Client: How does a small helical binder cover a greasy patch while also satisfying the charges and histidines around it? My target is a PTS EIIA type-2 domain-containing protein from Clostridium innocuum.

Target: MSMEDVIVKQCILLKKDVQSKEDALHMLADCLNEEAYITDPSAFLKDIHKREEEFCTYVGHETAIPHAISNCVSKAGIAFLRSDKAFQYGSSDETVKLLFMLAIPKDSNEQHLRMLSSLATKLMHKEFREQLLNAKSISDVYEILMLH

Starting minibinder: EEEEEEEEEEEDEEDDIKMIRKLLKILARDAKRIIREEREENDGDDDAEEELLEELQEIVKEFIKNRKDDGEDDEQFERRFARVIRKFDRILRR

Modelled complex:
Amino acid sequence: MSMEDVIVKQCILLKKDVQSKEDALHMLADCLNEEAYITDPSAFLKDIHKREEEFCTYVGHETAIPHAISNCVSKAGIAFLRSDKAFQYGSSDETVKLLFMLAIPKDSNEQHLRMLSSLATKLMHKEFREQLLNAKSISDVYEILMLH
Amino acid sequence: EEEEEEEEEEEDEEDDIKMIRKLLKILARDAKRIIREEREENDGDDDAEEELLEELQEIVKEFIKNRKDDGEDDEQFERRFARVIRKFDRILRR
Repeated sequence: MSMEDVIVKQCILLKKDVQSKEDALHMLADCLNEEAYITDPSAFLKDIHKREEEFCTYVGHETAIPHAISNCVSKAGIAFLRSDKAFQYGSSDETVKLLFMLAIPKDSNEQHLRMLSSLATKLMHKEFREQLLNAKSISDVYEILMLH
Repeated sequence: EEEEEEEEEEEDEEDDIKMIRKLLKILARDAKRIIREEREENDGDDDAEEELLEELQEIVKEFIKNRKDDGEDDEQFERRFARVIRKFDRILRR
């Protein structure tokens, strides 16, 4: 599975500042709903929080990858937010600038692991993270996410 | 001054290793859940998936326990990570 199958530009958000972790999660769920990846942002966010409570998805380098399998998901999708100002995500030392939300349909176990492994492979590379932090437009972010 | 730059570079490499370990833990937990769900659907007998899960768990356990600074290669870790991902991907394509 390639990123072009799960990412659309309308779900790439570039912000100067975000008020809180919860506000960032709501913005991503709302764009996934607007683009018909999910049918109910509030229900999806409950599933996101349940998964996050099992094992926090803050992965270091100011990056987190909240994700959930949910009945609310119509098609697999990834929403991305960059905040120029880091915001609190987990414990006091865990702040985020790069946030990836993955919406995974039920009965899509292959897509689940392919999406996570593809994203993890990209995130382990400092150049990928720096390109996202330094991108000047949504189109630039989209191209960075498509390259491998 | 040069010592400070070298110390910052070494700290970045440790943070990179921590990130990779966290990503592996996330993948391992999600894979374990998926394999348990597939067992319930398939009457519980796919030996190939059980062998892969045990291999993934063993690799993750060894990596987490061995946080040695014996000049361990980030390349060696990345190769093991990529190998685990390829094996998992092959099984899921069945």

Consultant: It has to match both shape and polarity, here using helices 1 and 3. All structures and binding effects are computed, not measured, and may be mistaken. Edited positions belong to the binder, and the residues they touch belong to the target.

Client: What do D15R, K22R and I34E do on helix 1?

Consultant: D15 grazes target H61. K22 lies against F55 and V59 and hydrogen-bonds to the backbone of C56 and Y58, while I34 touches N109, H112 and L113. The round is predicted to be harmless but no help, so the start remains the template. R15 rests on H61, R22 keeps both backbone bonds, and E34 hydrogen-bonds to H112, perhaps offsetting lost packing.

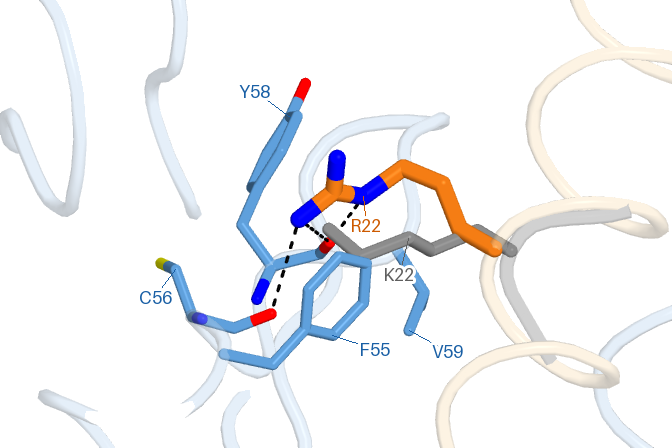
K22R beside target F55, C56, Y58 and V59, with the old side chain gray, the new one orange and target residues blue. Here and below, any dashes link polar atoms that lie close in one sampled model; only those that persist from model to model count as bonds in the text.

Client: And M19S, I20W and I26F?

Consultant: M19 covers target V59, H61, L123 and R129, I20 meets M124, and I26 sits against F55, T57 and I65. Predicted affinity falls sharply. No reliable pose emerges, so lost packing and crowding by the rings are only guesses.

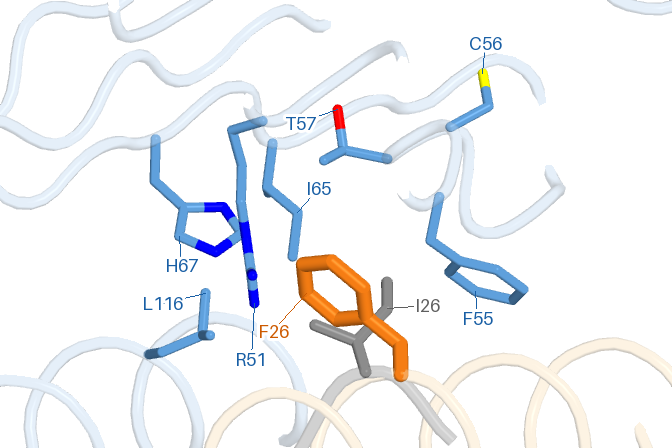
I26F near target F55, T57 and I65.

Client: What about I26R, R33Q and R93Q?

Consultant: I26 occupies that same patch. R33 pairs with target E54 but lies near positive R51, and R93 on helix 3 touches positive R114. The calculation strongly disfavors this round. The binder cannot be placed with confidence, though putting a charge into the greasy patch is a plausible cause.

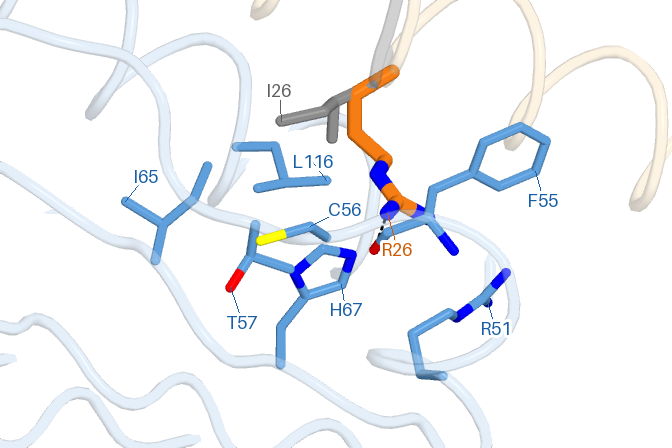
I26R near target R51, F55, T57 and I65.

Client: How about L23F, R29Q and R33N?

Consultant: L23 touches target V59 and A120, R29 leans on F55, and R33 lies by E54 and R51. Predicted binding is stronger, and all three edits enter the template. F23 additionally reaches I65, L119 and L123, Q29 touches R51 and F55, and N33 hydrogen-bonds to E54. A fuller hydrophobic pocket and less repulsion from R51 may both contribute.

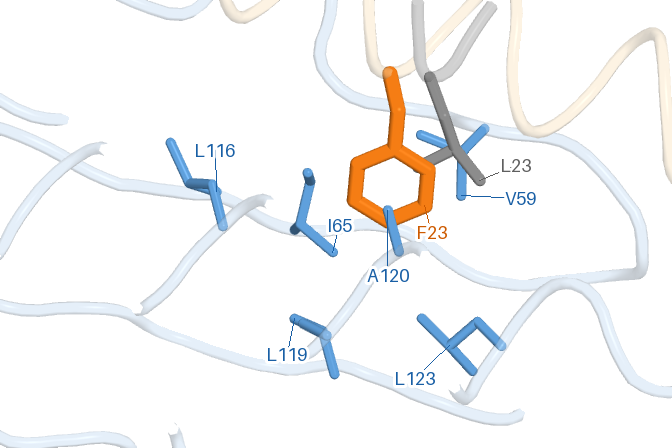
L23F among target V59, I65, L119, A120 and L123.

Client: What happens with K25S, Q29R and D30P?

Consultant: K25 and Q29 both touch target F55, and Q29 also meets R51. D30 forms a salt bridge with R51 and hydrogen bonds with H67 and H112. The round is predicted to weaken binding greatly. S25 retains F55, and R29 pairs with E54 but brings positive charge near R51. P30 touches H112 and L113 without the polar bonds, and proline probably strains the helix too.

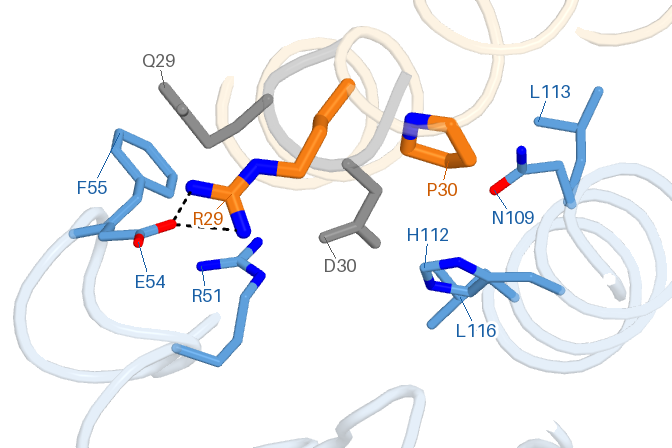
D30P and Q29R near target R51, E54, H112 and L113.

Client: And D15E, D30G and I34T?

Consultant: In this template, D15 touches target H61, D30 holds its polar network, and I34 meets I69 and N109. Predicted binding is much weaker. E15 keeps H61, T34 keeps only N109, and G30 merely brushes H112 and L113. Both rounds that remove D30 suggest its network matters, although glycine also destabilizes helices.

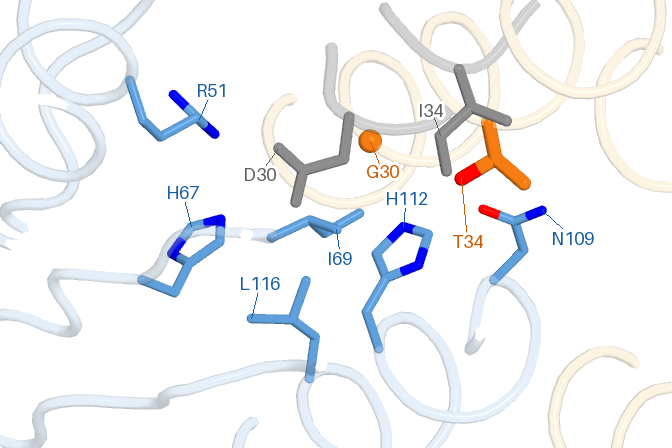
D30G and I34T near target R51, H67, I69, N109 and H112.

Client: What of D12E, E62D and N66Q?

Consultant: D12 forms a salt bridge with target K126, while E62 and N66 on helix 2 make no lasting target contact. Predicted affinity rises, and the template takes all three. E12 keeps the bridge, the other two stay off the interface, and binder L92 gains target N109. Glutamate's longer reach may help, but the contacts do not clearly explain the gain.

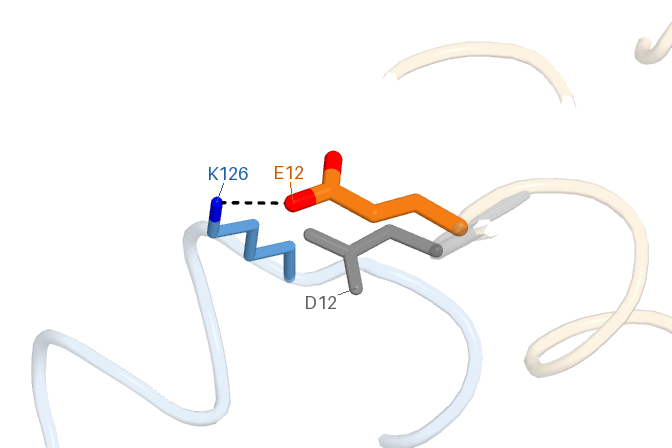
D12E beside target K126.

Client: How do E11R, I34E and D89E fare?

Consultant: E11 has no regular partner, I34 touches target I69 and N109, and D89 on helix 3 touches L113. The round is predicted to be harmful. R11 stays unpaired and E89 pairs with R114, but E34 loses I69 and approaches negative E110. Repulsion may contribute, though I34E was part of a neutral round when it bonded to H112, so context seems to matter.

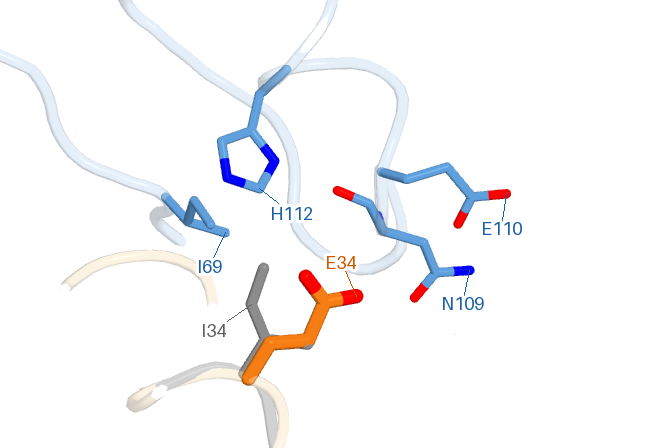
I34E near target I69, N109, E110 and H112.

Client: And I20L, K22R and I26V?

Consultant: I20 touches target A120 and M124. K22 meets F55, V59 and the Y58 backbone. I26 contacts F55, T57 and I65, and its backbone hydrogen-bonds to R51. Predicted affinity falls. R22 gains a salt bridge with target E94, but L20 loses A120 and V26 loses I65. Thinner hydrophobic packing probably outweighs the new bridge.

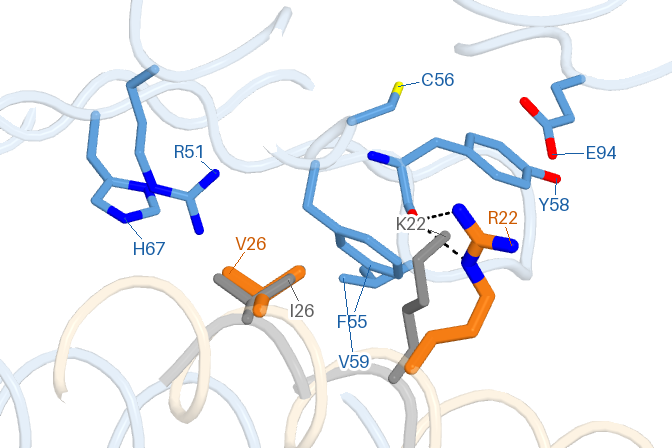
I26V and K22R near target R51, F55, Y58, V59 and E94.

Client: What if I26V comes with K25Q and E37R?

Consultant: I26 again starts against target F55, T57 and I65, K25 touches F55, and E37 pairs with K106. This is disfavored by the calculation. Q25 keeps F55, V26 again misses I65, and R37 gives up the bridge and only skims I69. Either loss could be responsible.

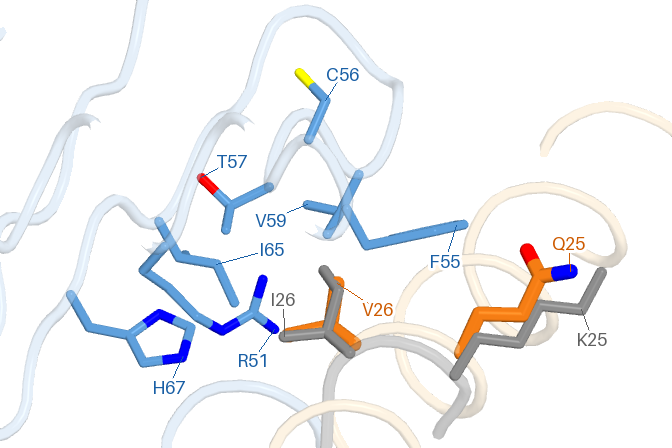
I26V and K25Q near target F55, T57 and I65.

Client: What about E12D, K25R and F81L?

Consultant: E12 pairs with target K126, K25 touches F55, and F81 on helix 3 covers S117 and A120. Predicted binding is far weaker. R25 keeps F55, but neither D12 nor L81 holds a steady contact. Since D12 made its bridge in earlier templates, I suspect the missing ring, though no edit is isolated.

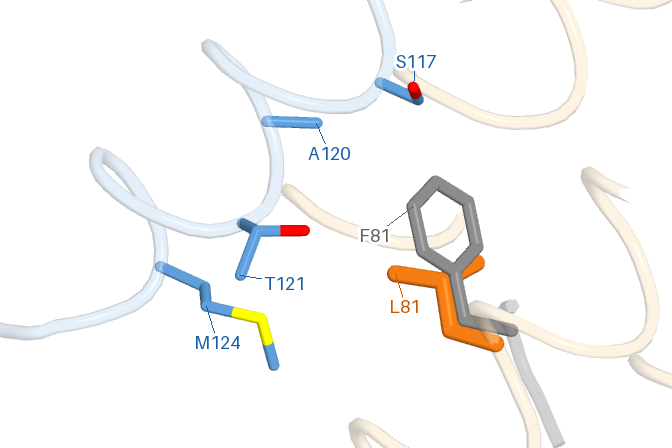
F81L near target S117, A120, T121 and M124.

Client: And D16N, F23L and D45N?

Consultant: D16 hydrogen-bonds to target H61 and pairs with R129, F23 fills its pocket, and D45 lies in a loop off the interface. The round is predicted to be very harmful. N45 stays uninvolved, N16 keeps H61 but loses the salt bridge, and L23 no longer reaches I65, L119 or L123. Both the charge and the ring plausibly matter.

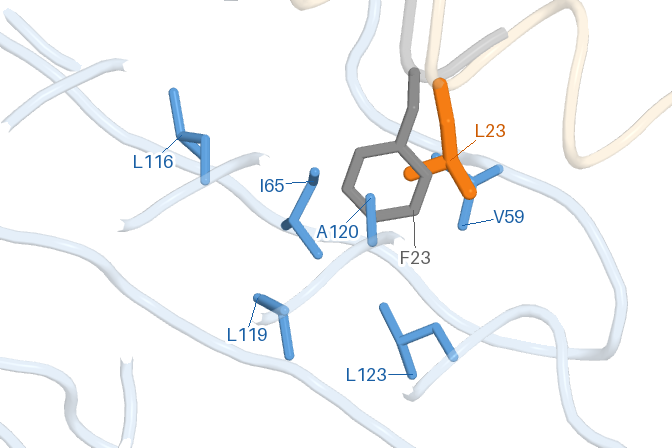
F23L among target V59, I65, L119, A120 and L123.

Client: What follows from D16W, L27W and L92V?

Consultant: D16 engages target H61 and R129, L27 touches L116, and L92 meets N109 and L113. Predicted affinity falls steeply. W16 turns to M124, touching it and bonding to its backbone, W27 adds L113, and V92 loses steady contact. The added bulk apparently cannot replace the salt bridge and the helix 3 packing.

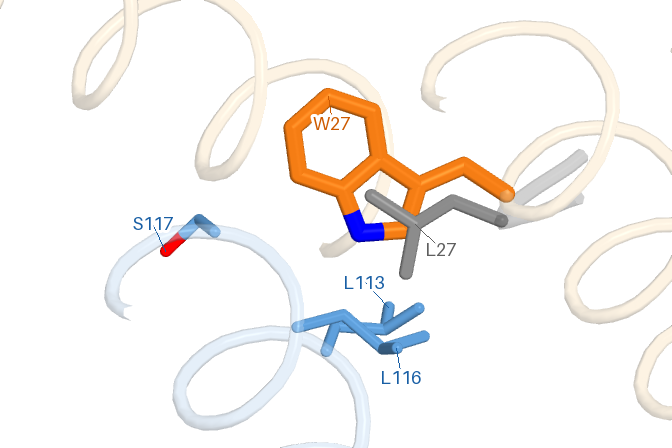
L27W beside target L113, L116 and S117.

Client: How about F23Y, D89T and L92A?

Consultant: F23 contacts target V59, I65, L119, A120 and L123. D89 and L92 share L113, and L92 also meets N109. The calculation heavily disfavors these edits. Y23 hydrogen-bonds to the backbone of L116 and A120 but leaves L119 and L123, while T89 hardly reaches L113 and A92 has no steady partner. A hydroxyl may suit this greasy pocket poorly, or helix 3 may have lost too much packing.

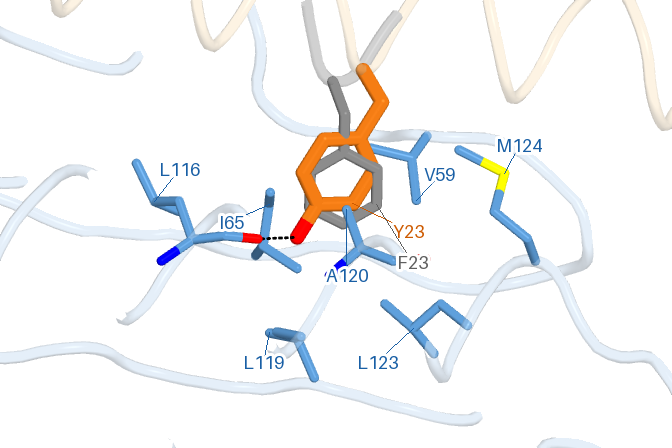
F23Y among target L116, L119, A120, L123 and M124.

Client: And D15R, I20L and I26V?

Consultant: D15 grazes target H61, I20 touches A120 and M124, and I26 meets F55, T57 and I65. The round is predicted to weaken binding severely. R15 settles against H61, but L20 loses A120, V26 loses I65, and binder K22 loses F55 and its Y58 bond. All three rounds containing I26V lose I65 and are disfavored, suggesting that valine is too short, although it never appears alone.

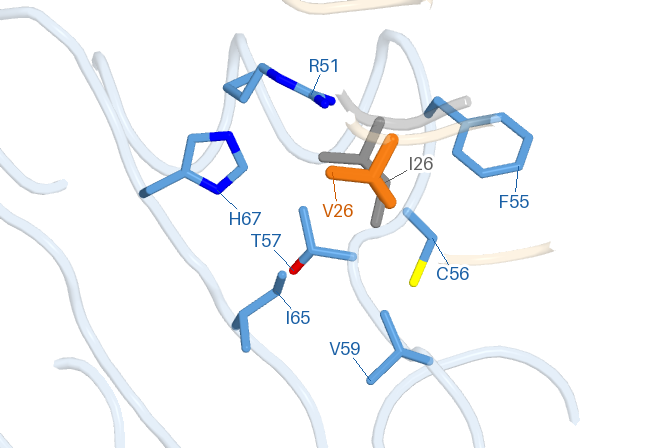
I26V near target F55, T57 and I65.

Client: Which design comes out best?

Consultant: The template carrying L23F, R29Q, R33N, D12E, E62D and N66Q. Its predicted binding is far stronger than the start's, and its interface is modelled with confidence.

Final design: EEEEEEEEEEEEEEDDIKMIRKFLKILAQDAKNIIREEREENDGDDDAEEELLEELQEIVKDFIKQRKDDGEDDEQFERRFARVIRKFDRILRR

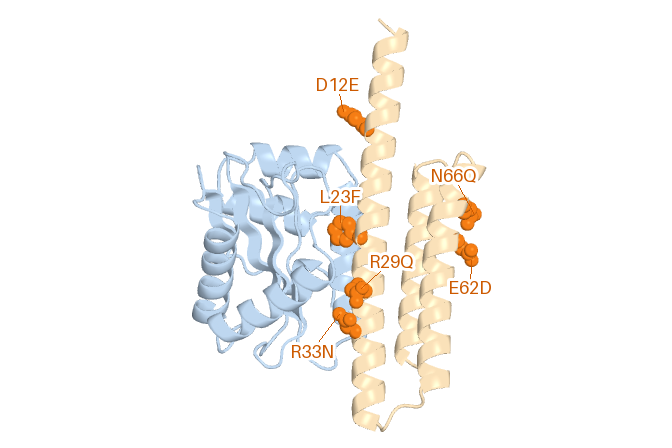
The final complex, with the target pale blue, the binder pale orange and side chains that differ from the start as orange spheres.

Client: So what does this target want from a binder?

Consultant: The edits come in groups, so each preference is an inference. The predictions favor a closely fitted hydrophobic face on binder helix 1: phenylalanine at 23 reaching target L119 and L123, isoleucine at 26 reaching I65, and the binder's M19 and I20 alongside. On helix 3, they favor large nonpolar side chains, with F81 over target S117 and A120, and L92 against L113.

Around that core, they favor acidic binder residues facing target bases: D30 for R51 and the neighboring H67 and H112, D16 for R129, and, less certainly, E12 for K126 and E37 for K106. Neutral polar side chains suit positions 29 and 33, near target R51. The predictions argue against proline or glycine at 30, a shorter, aromatic or charged residue at 26, leucine or tyrosine at 23, removing the charge at 16, and trimming 81 or 92.